# Fitting an antibody Fv to a Coprococcus acetyltransferase

How does an antibody grip a surface that mixes charged side chains, hydrophobic patches and exposed backbone? This site on a GNAT family acetyltransferase from Coprococcus poses that problem: polar groups that give up water need new partners, while nonpolar groups need a close fit.

Target sequence: MITSDDILSLNFYNYGNPFTGSYQGMRYRIIKQKEAKDEEGNILKEEGLLAVIWPEPFAYEKTQDALKTTQLFPFSEEGKAQVIEWLNASWEKGIYKNETI

Starting Fv: VH: EVQLVQSGAEVKKPGASVKVSCKASGYLFIKDARHWVRQAPGQGLEWIGGIRPALGRIKYRQKFQGRVTMTADTSTSTVYMELSSLRSEDTAVYYCAREAAKYSRNKSIYGLDVWGQGTLVTVSS VL: DVQVTQSPSSLSASVGDRVTITCRSSQSLLLSTGSNRLSWYLHKPGKAPQLLIYEASNRLSGVPDRFSGSGSGTDFTLTISSLQPEDFATYYCMQHYKVPYTFGQGTKVEIK

Folding the sequences together gives this model.
Amino acid sequence: MITSDDILSLNFYNYGNPFTGSYQGMRYRIIKQKEAKDEEGNILKEEGLLAVIWPEPFAYEKTQDALKTTQLFPFSEEGKAQVIEWLNASWEKGIYKNETI
Amino acid sequence: EVQLVQSGAEVKKPGASVKVSCKASGYLFIKDARHWVRQAPGQGLEWIGGIRPALGRIKYRQKFQGRVTMTADTSTSTVYMELSSLRSEDTAVYYCAREAAKYSRNKSIYGLDVWGQGTLVTVSS
Amino acid sequence: DVQVTQSPSSLSASVGDRVTITCRSSQSLLLSTGSNRLSWYLHKPGKAPQLLIYEASNRLSGVPDRFSGSGSGTDFTLTISSLQPEDFATYYCMQHYKVPYTFGQGTKVEIK
């Protein structure tokens, strides 16, 4: 089970650092997504904790995009808790467990 | 809509091998698993094994370990099951079935939701 | 290995009857998310099996609402609220909690 001890504080992410971890066949990456707008002021990206999951064995860059699942959460302690919950739920229901097909 | 189409019936002698194909249509075969299930005359359904090509993952029921090989050709959306050293008790209808991959937090976990039409394999002397 | 056992092995019933079939697992099939890795299938001679119920209690789209599933953990039930002539079939539960995936031995439902 992924816990708060397995991921880093908001301060780590606030500096723009990604964190990559794994849990029993599931890889994950968490990074702060900064708000971005186009020239007309339309929001292209919302601020948050951007979480991405994919199956082992390949690194993020070598994994096909079709195998990646992405979810944005609020950049807050509540959002961090939601990332943890989402990582665990995704592992339970996903294709990552070696004891399943 | 997804369809799984299997190769035709086979008649084999004991000791031979059989290779059954299962082709998907109407569907991109990227991350789903394909399973093989058989039913011998007068018997229930028996899971043989499955393959998830995107993960390189293959699992067989222990009783078939060493006699069964499952492979995939993703370019043709086709999965194969080869069973060797055939015995009369291997006479059965062989089905392939899909297990859809679910990643999103709101997606349901389906069992084997799409099945092929079945392939009768008869092993007789 | 996870074993699933169905009861009864066969039954005879009249059109309109309420039919229940049980499936018992040797270990819990419940995920921490609240979902169960248990599905129900209908199988008629000469046809491929059909998925009826997934995650123990959800009807697949197109399955008549007289079919319902219930239970969690180790004990599961398929109910046909008003048996119809086309419901003559063998019914199977399957666990897909962990490999090897296993089917119950089947329940043959015969219409009187």

Every structure and binding outcome here comes from computation, and none from experiment. Binder residues are marked HC (heavy chain) or LC (light chain) and numbered sequentially along each chain; unmarked residues belong to the target.

At the start, CDR-H2 and CDR-L3 surround the target's tail, Ile95 to Ile101, while CDR-L1 and CDR-H3 meet the helix carrying Glu92 and Lys93. Each mutant is built on the best design so far and compared with it.

## Aspartate in place of HC Asn106, proline in place of HC Lys107

With these CDR-H3 substitutions, the binder is predicted to hold the target more firmly. The asparagine has no stable partner, whereas aspartate forms a salt bridge with Lys93. Proline rests against Ser90, replacing the lysine's backbone hydrogen bond to Lys93, and HC Arg105 gains contact with Gln71. A less positive loop plausibly suits Lys93, though neither substitution is tested alone. Both carry forward.

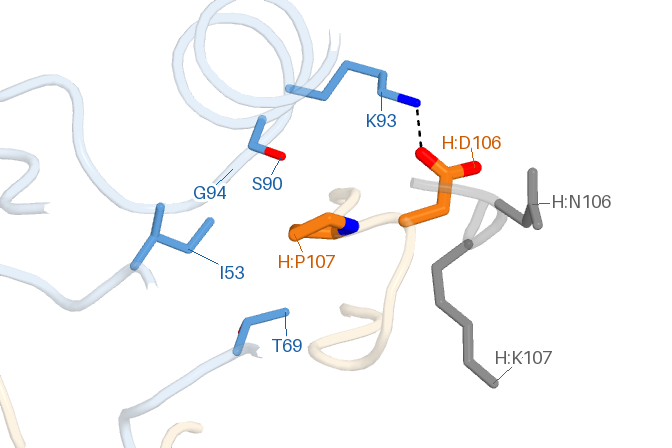
Aspartate in place of HC Asn106 and proline in place of HC Lys107, old side chains gray and new orange, with target residues including Ser90 and Lys93 in blue. These views use one predicted model apiece and draw its polar contacts as dashes; only those that persist from model to model count as bonds in the text.

## Valine in place of HC Arg52, isoleucine in place of LC Leu31

Computed scoring places this mutant far below the best design so far. The CDR-H2 arginine lies against Ile95 and Ile101 and hydrogen-bonds to the Ile101 backbone; the CDR-L1 leucine touches Glu92 and Lys93. The mutant cannot be placed reliably on the target, so there are no new contacts to explain the drop.

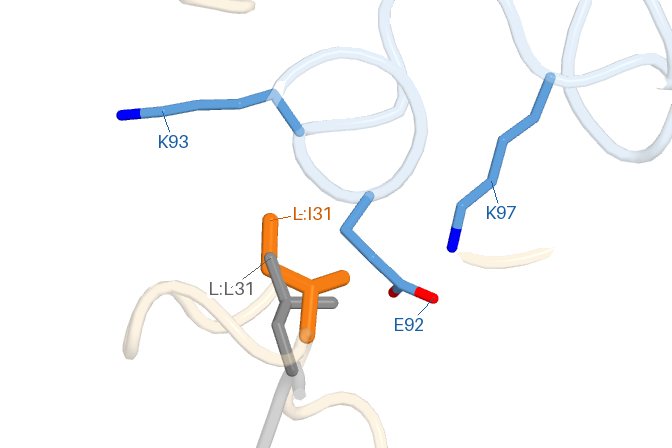
Isoleucine in place of LC Leu31, with target Glu92, Lys93 and Lys97.

## Asparagine in place of HC Arg105, threonine in place of LC Arg37

The predicted effect is reduced target engagement. The CDR-H3 arginine leans on Gln71, and the CDR-L1 arginine contacts Lys93 and bonds to its backbone. Neither replacement keeps a steady contact, probably for lack of reach. Lys93 also trades its salt bridge with HC Asp106 for one with LC Glu55.

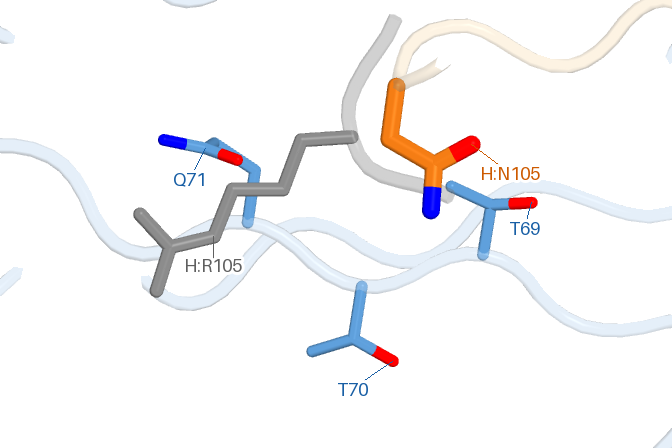
Asparagine in place of HC Arg105, with target Thr69, Thr70 and Gln71.

## Tyrosine in place of HC Arg57, lysine in place of LC Ser32

When these substitutions are introduced, the modelled complex is weaker. The CDR-H2 arginine hydrogen-bonds to the backbone of Ile95, Tyr96, Lys97, Thr100 and Ile101. Tyrosine lacks that spread of donors and only grazes the tail. In CDR-L1, lysine gives up the serine's hydrogen bond to Glu92 and forms no salt bridge, despite its complementary charge.

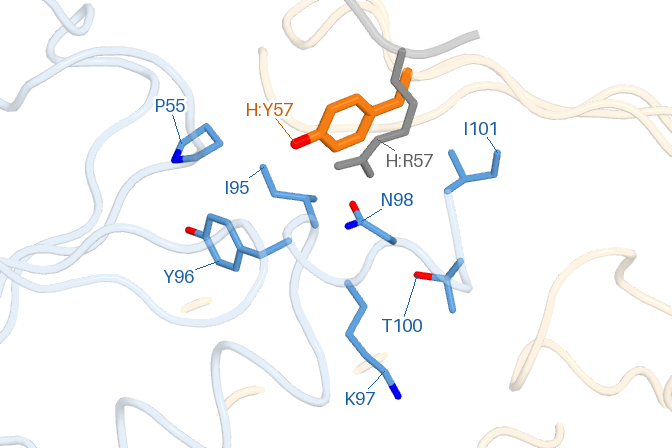
Tyrosine in place of HC Arg57, with target Pro55 and Ile95 to Ile101.

## Asparagine in place of HC Lys59, tryptophan in place of LC Val99

With this pair, the binder is expected to grip less firmly. In CDR-H2, asparagine loses the lysine's bond to the Asn98 backbone and its contact with Ile101. In CDR-L3, valine pairs backbone to backbone with Glu99 and fits against Glu99, Thr100 and Ile101. Tryptophan merely rests on Glu99, suggesting that it is too bulky to sit as closely.

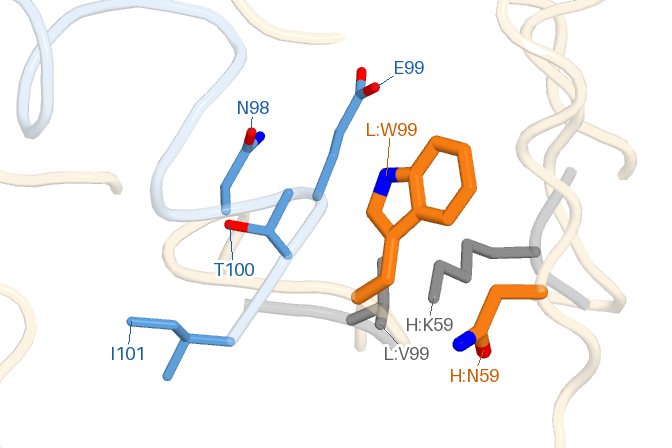
Asparagine in place of HC Lys59 and tryptophan in place of LC Val99, with target Asn98 to Ile101.

## Leucine in place of LC Ser32, arginine in place of LC Tyr101

The prediction puts this mutant below the best design so far. Leucine keeps a hydrogen bond to Glu92, through backbone, and adds packing. The CDR-L3 tyrosine both touches Ile101 and bonds to its backbone, but arginine hardly meets it. HC Arg57 and HC Lys59 also lose bonds to the tail, so the ring may help position that segment.

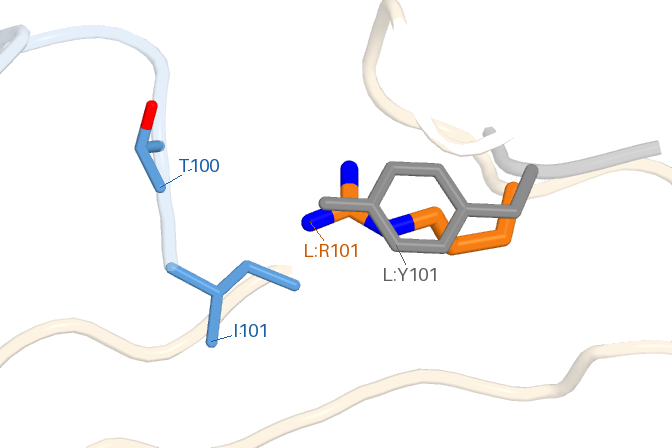
Arginine in place of LC Tyr101, with target Thr100 and Ile101.

## Isoleucine in place of HC Pro107, phenylalanine in place of LC Tyr101

Computed engagement of the target falls. Isoleucine retains proline's contact with Ser90 and adds packing and a backbone hydrogen bond at Lys93. Phenylalanine loses the tyrosine's hold on Ile101, and HC Lys59 again releases Asn98. Because the lost contacts lie at the tail, the missing hydroxyl is the likelier cause.

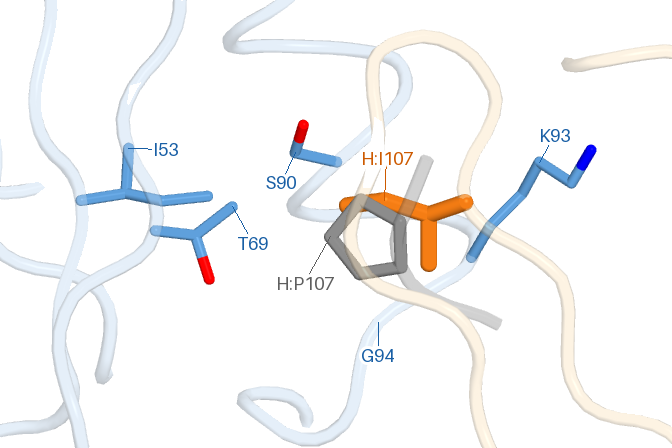
Isoleucine in place of HC Pro107, with target Ser90, Lys93 and Gly94.

## Glycine in place of HC Ser104, aspartate in place of LC Ser35

When these changes are made, the predicted complex is tighter. The HC serine only skims Thr69, and the LC serine Lys93. Glycine in CDR-H3 now makes a backbone hydrogen bond to Trp86, and HC Arg105 gains one to Gln71, perhaps because glycine lets the loop bend differently. Aspartate in CDR-L1 adds a salt bridge to Lys93. Either could account for the gain, and both are kept.

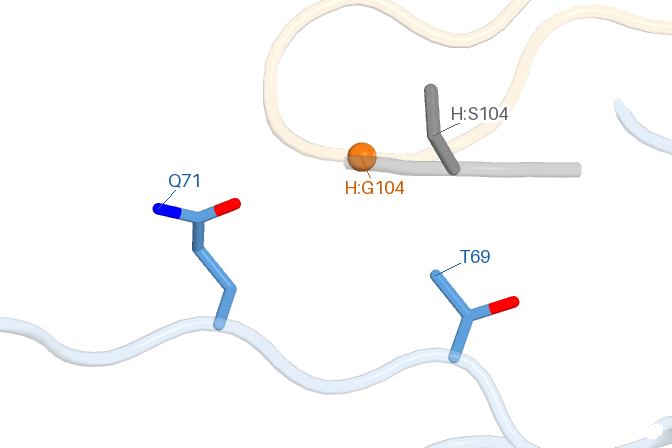
Glycine in place of HC Ser104, with target Thr69 and Gln71.

## Leucine in place of HC Arg57, tyrosine in place of HC Asp106

With these substitutions, the modelled binder holds the target less firmly. Leucine's side chain cannot donate the arginine's hydrogen bonds and just brushes Ile101. Tyrosine exchanges the Lys93 salt bridge for a hydrogen bond to Glu85 and contact with Trp86, Ala89 and Lys93. That broader footprint apparently fails to repay the polar losses.

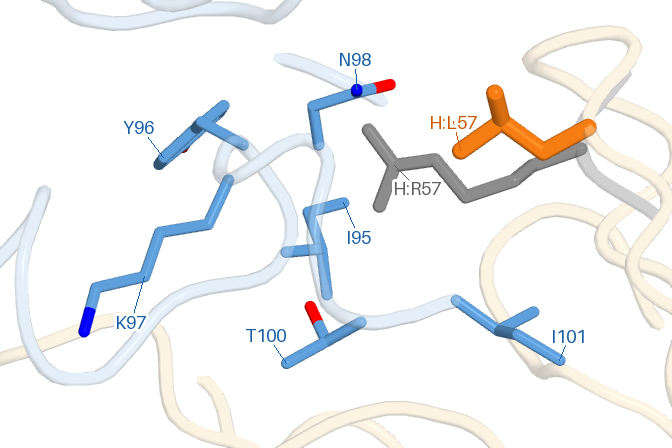
Leucine in place of HC Arg57, with target Ile95 to Ile101.

## Serine in place of HC Arg52, valine in place of HC Ile109

Scoring of the model places it below the best design so far. Serine still touches Ile101 but loses Ile95 and the bond to the Ile101 backbone, which HC Arg57 also releases. In CDR-H3, valine loses the isoleucine's contact with Gly94. Both replacements seem too short.

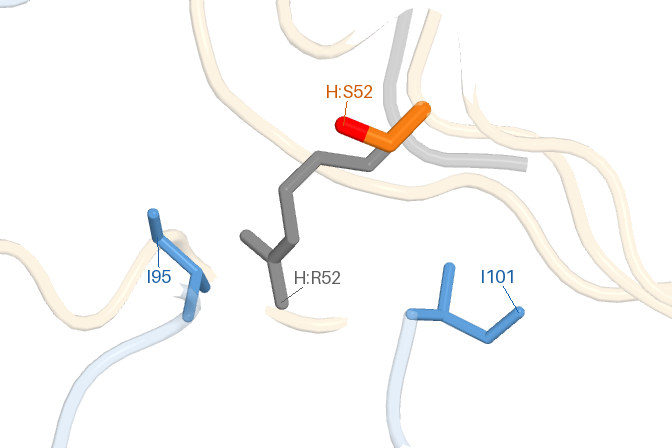
Serine in place of HC Arg52, with target Ile95 and Ile101.

## Glycine in place of HC Arg57, alanine in place of LC Thr33

The expected effect is poorer target engagement. Glycine removes the arginine's network along the tail, and CDR-L3 loses packing on Glu99 and its bond to Ile101. In CDR-L1, alanine keeps the threonine's contact with Lys93 and gains a backbone bond to Glu92, but leaves Ala89. A loosened tail probably outweighs that gain.

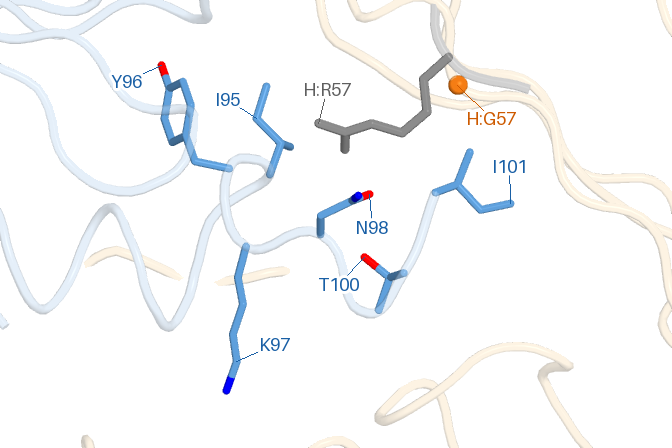
Glycine in place of HC Arg57, with target Ile95 to Ile101.

## Methionine in place of HC Arg57, tryptophan in place of HC Gly104

When this pair is introduced, the complex is predicted to be far weaker. No trustworthy binding arrangement emerges, so any explanation is conjecture. Methionine lacks the donors that arginine offers the tail, and tryptophan may crowd the loop where glycine bonds to Trp86.

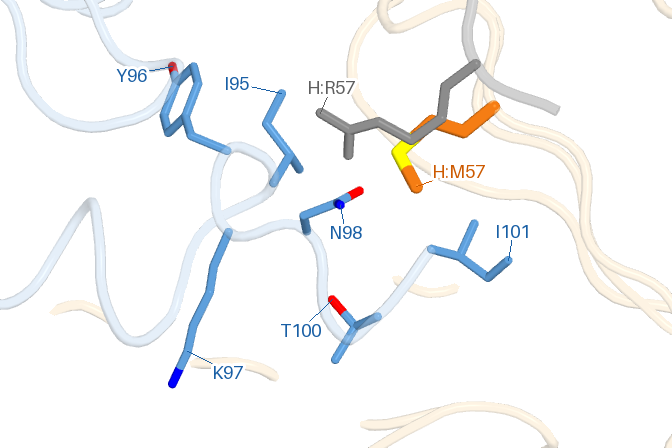
Methionine in place of HC Arg57, with target Ile95 to Ile101.

## Serine in place of HC Gly50, lysine in place of HC Gly104

With both glycines replaced, the binder's computed hold is less firm. Serine in CDR-H2 meets Ile101 more fully than glycine does, but HC His35 and framework HC Trp47 lose it, suggesting crowding. Lysine forfeits the backbone bond to Trp86 and scarcely reaches Thr69. However, HC Arg105 picks up a backbone bond to Trp86, so the CDR-H3 contacts give no clear explanation.

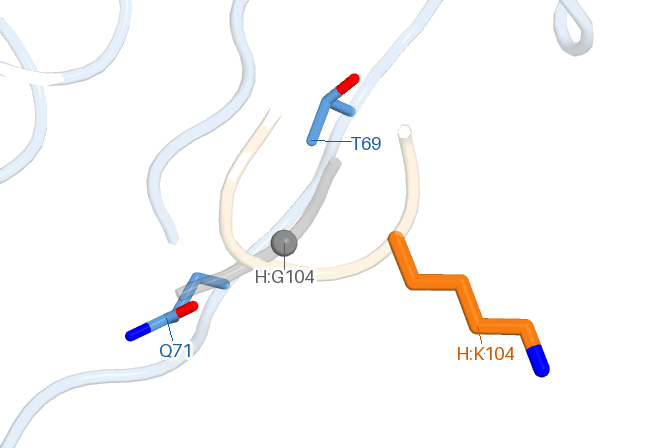
Lysine in place of HC Gly104, with target Thr69 and Gln71.

## Alanine in place of HC Arg52, leucine in place of LC Tyr97

This mutant's predicted standing is below the best design so far. Alanine, like serine earlier, keeps only the packing against Ile101, and HC Arg57 again loses its bond there. HC Arg105 also loses its bond to Gln71 and contact with Phe73. The CDR-L3 position has marginal contact before and after, which points toward the missing arginine as the cause.

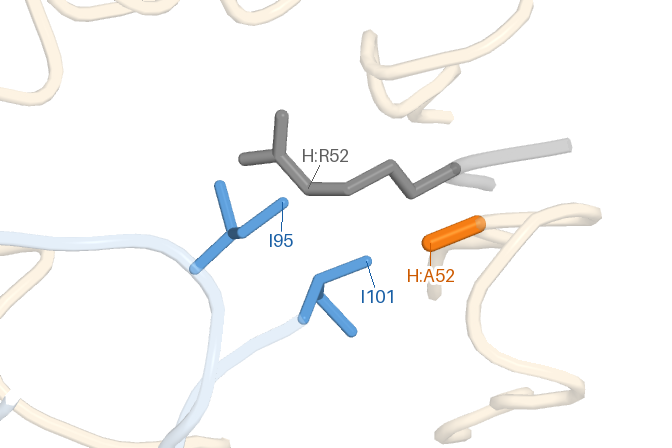
Alanine in place of HC Arg52, with target Ile95 and Ile101.

## Asparagine in place of HC Phe29, arginine in place of LC Ser32

Modelled target engagement improves. Where serine hydrogen-bonds to Glu92, arginine makes a backbone bond and lies against both Glu92 and Met1. No salt bridge appears, as with lysine earlier, so added packing may matter more than charge. Neither CDR-H1 residue steadily touches the target, although nearby HC Lys31 gains contact with Ile95. The contributions cannot be separated, and both substitutions are retained.

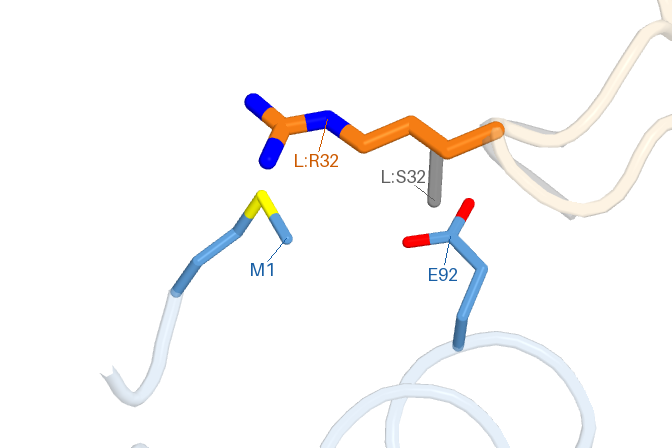
Arginine in place of LC Ser32, with target Met1 and Glu92.

## The resulting design

Best design overall: VH: EVQLVQSGAEVKKPGASVKVSCKASGYLNIKDARHWVRQAPGQGLEWIGGIRPALGRIKYRQKFQGRVTMTADTSTSTVYMELSSLRSEDTAVYYCAREAAKYGRDPSIYGLDVWGQGTLVTVSS VL: DVQVTQSPSSLSASVGDRVTITCRSSQSLLLRTGDNRLSWYLHKPGKAPQLLIYEASNRLSGVPDRFSGSGSGTDFTLTISSLQPEDFATYYCMQHYKVPYTFGQGTKVEIK

It carries HC Asn29, HC Gly104, HC Asp106, HC Pro107, LC Arg32 and LC Asp35. Its predicted binding is far better than that of the start, and its interface is modelled with confidence.

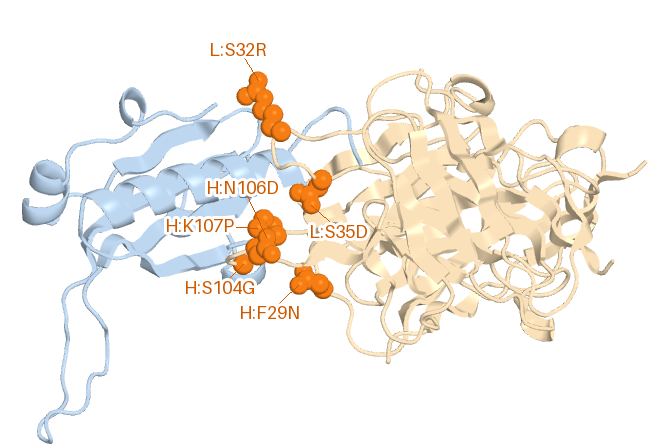
The whole final complex, target pale blue and binder pale orange, with side chains that differ from the start as orange spheres.

## What this target wants

At the tail, the predictions favor side chains that reach exposed backbone and donate hydrogen bonds: HC Arg52, HC Arg57, HC Lys59 and LC Tyr101. Compact LC Val99, with HC His35 and HC Trp47, completes the packing around Ile101.

At the helix, they favor carboxylates for Lys93, supplied by HC Asp106 and LC Asp35, with LC Arg37 holding its backbone and LC Arg32 lying along Glu92. In CDR-H3 they favor HC Gly104 near Trp86, HC Arg105 against Gln71 and HC Pro107 beside Ser90.

They argue against shortening the tail's partners or removing their donors, and against added bulk at HC Gly50, HC Gly104 or LC Val99. Because every substitution comes paired with another, each preference is an inference, best supported at HC Arg52 and HC Arg57, where every replacement tried accompanies weaker predicted binding.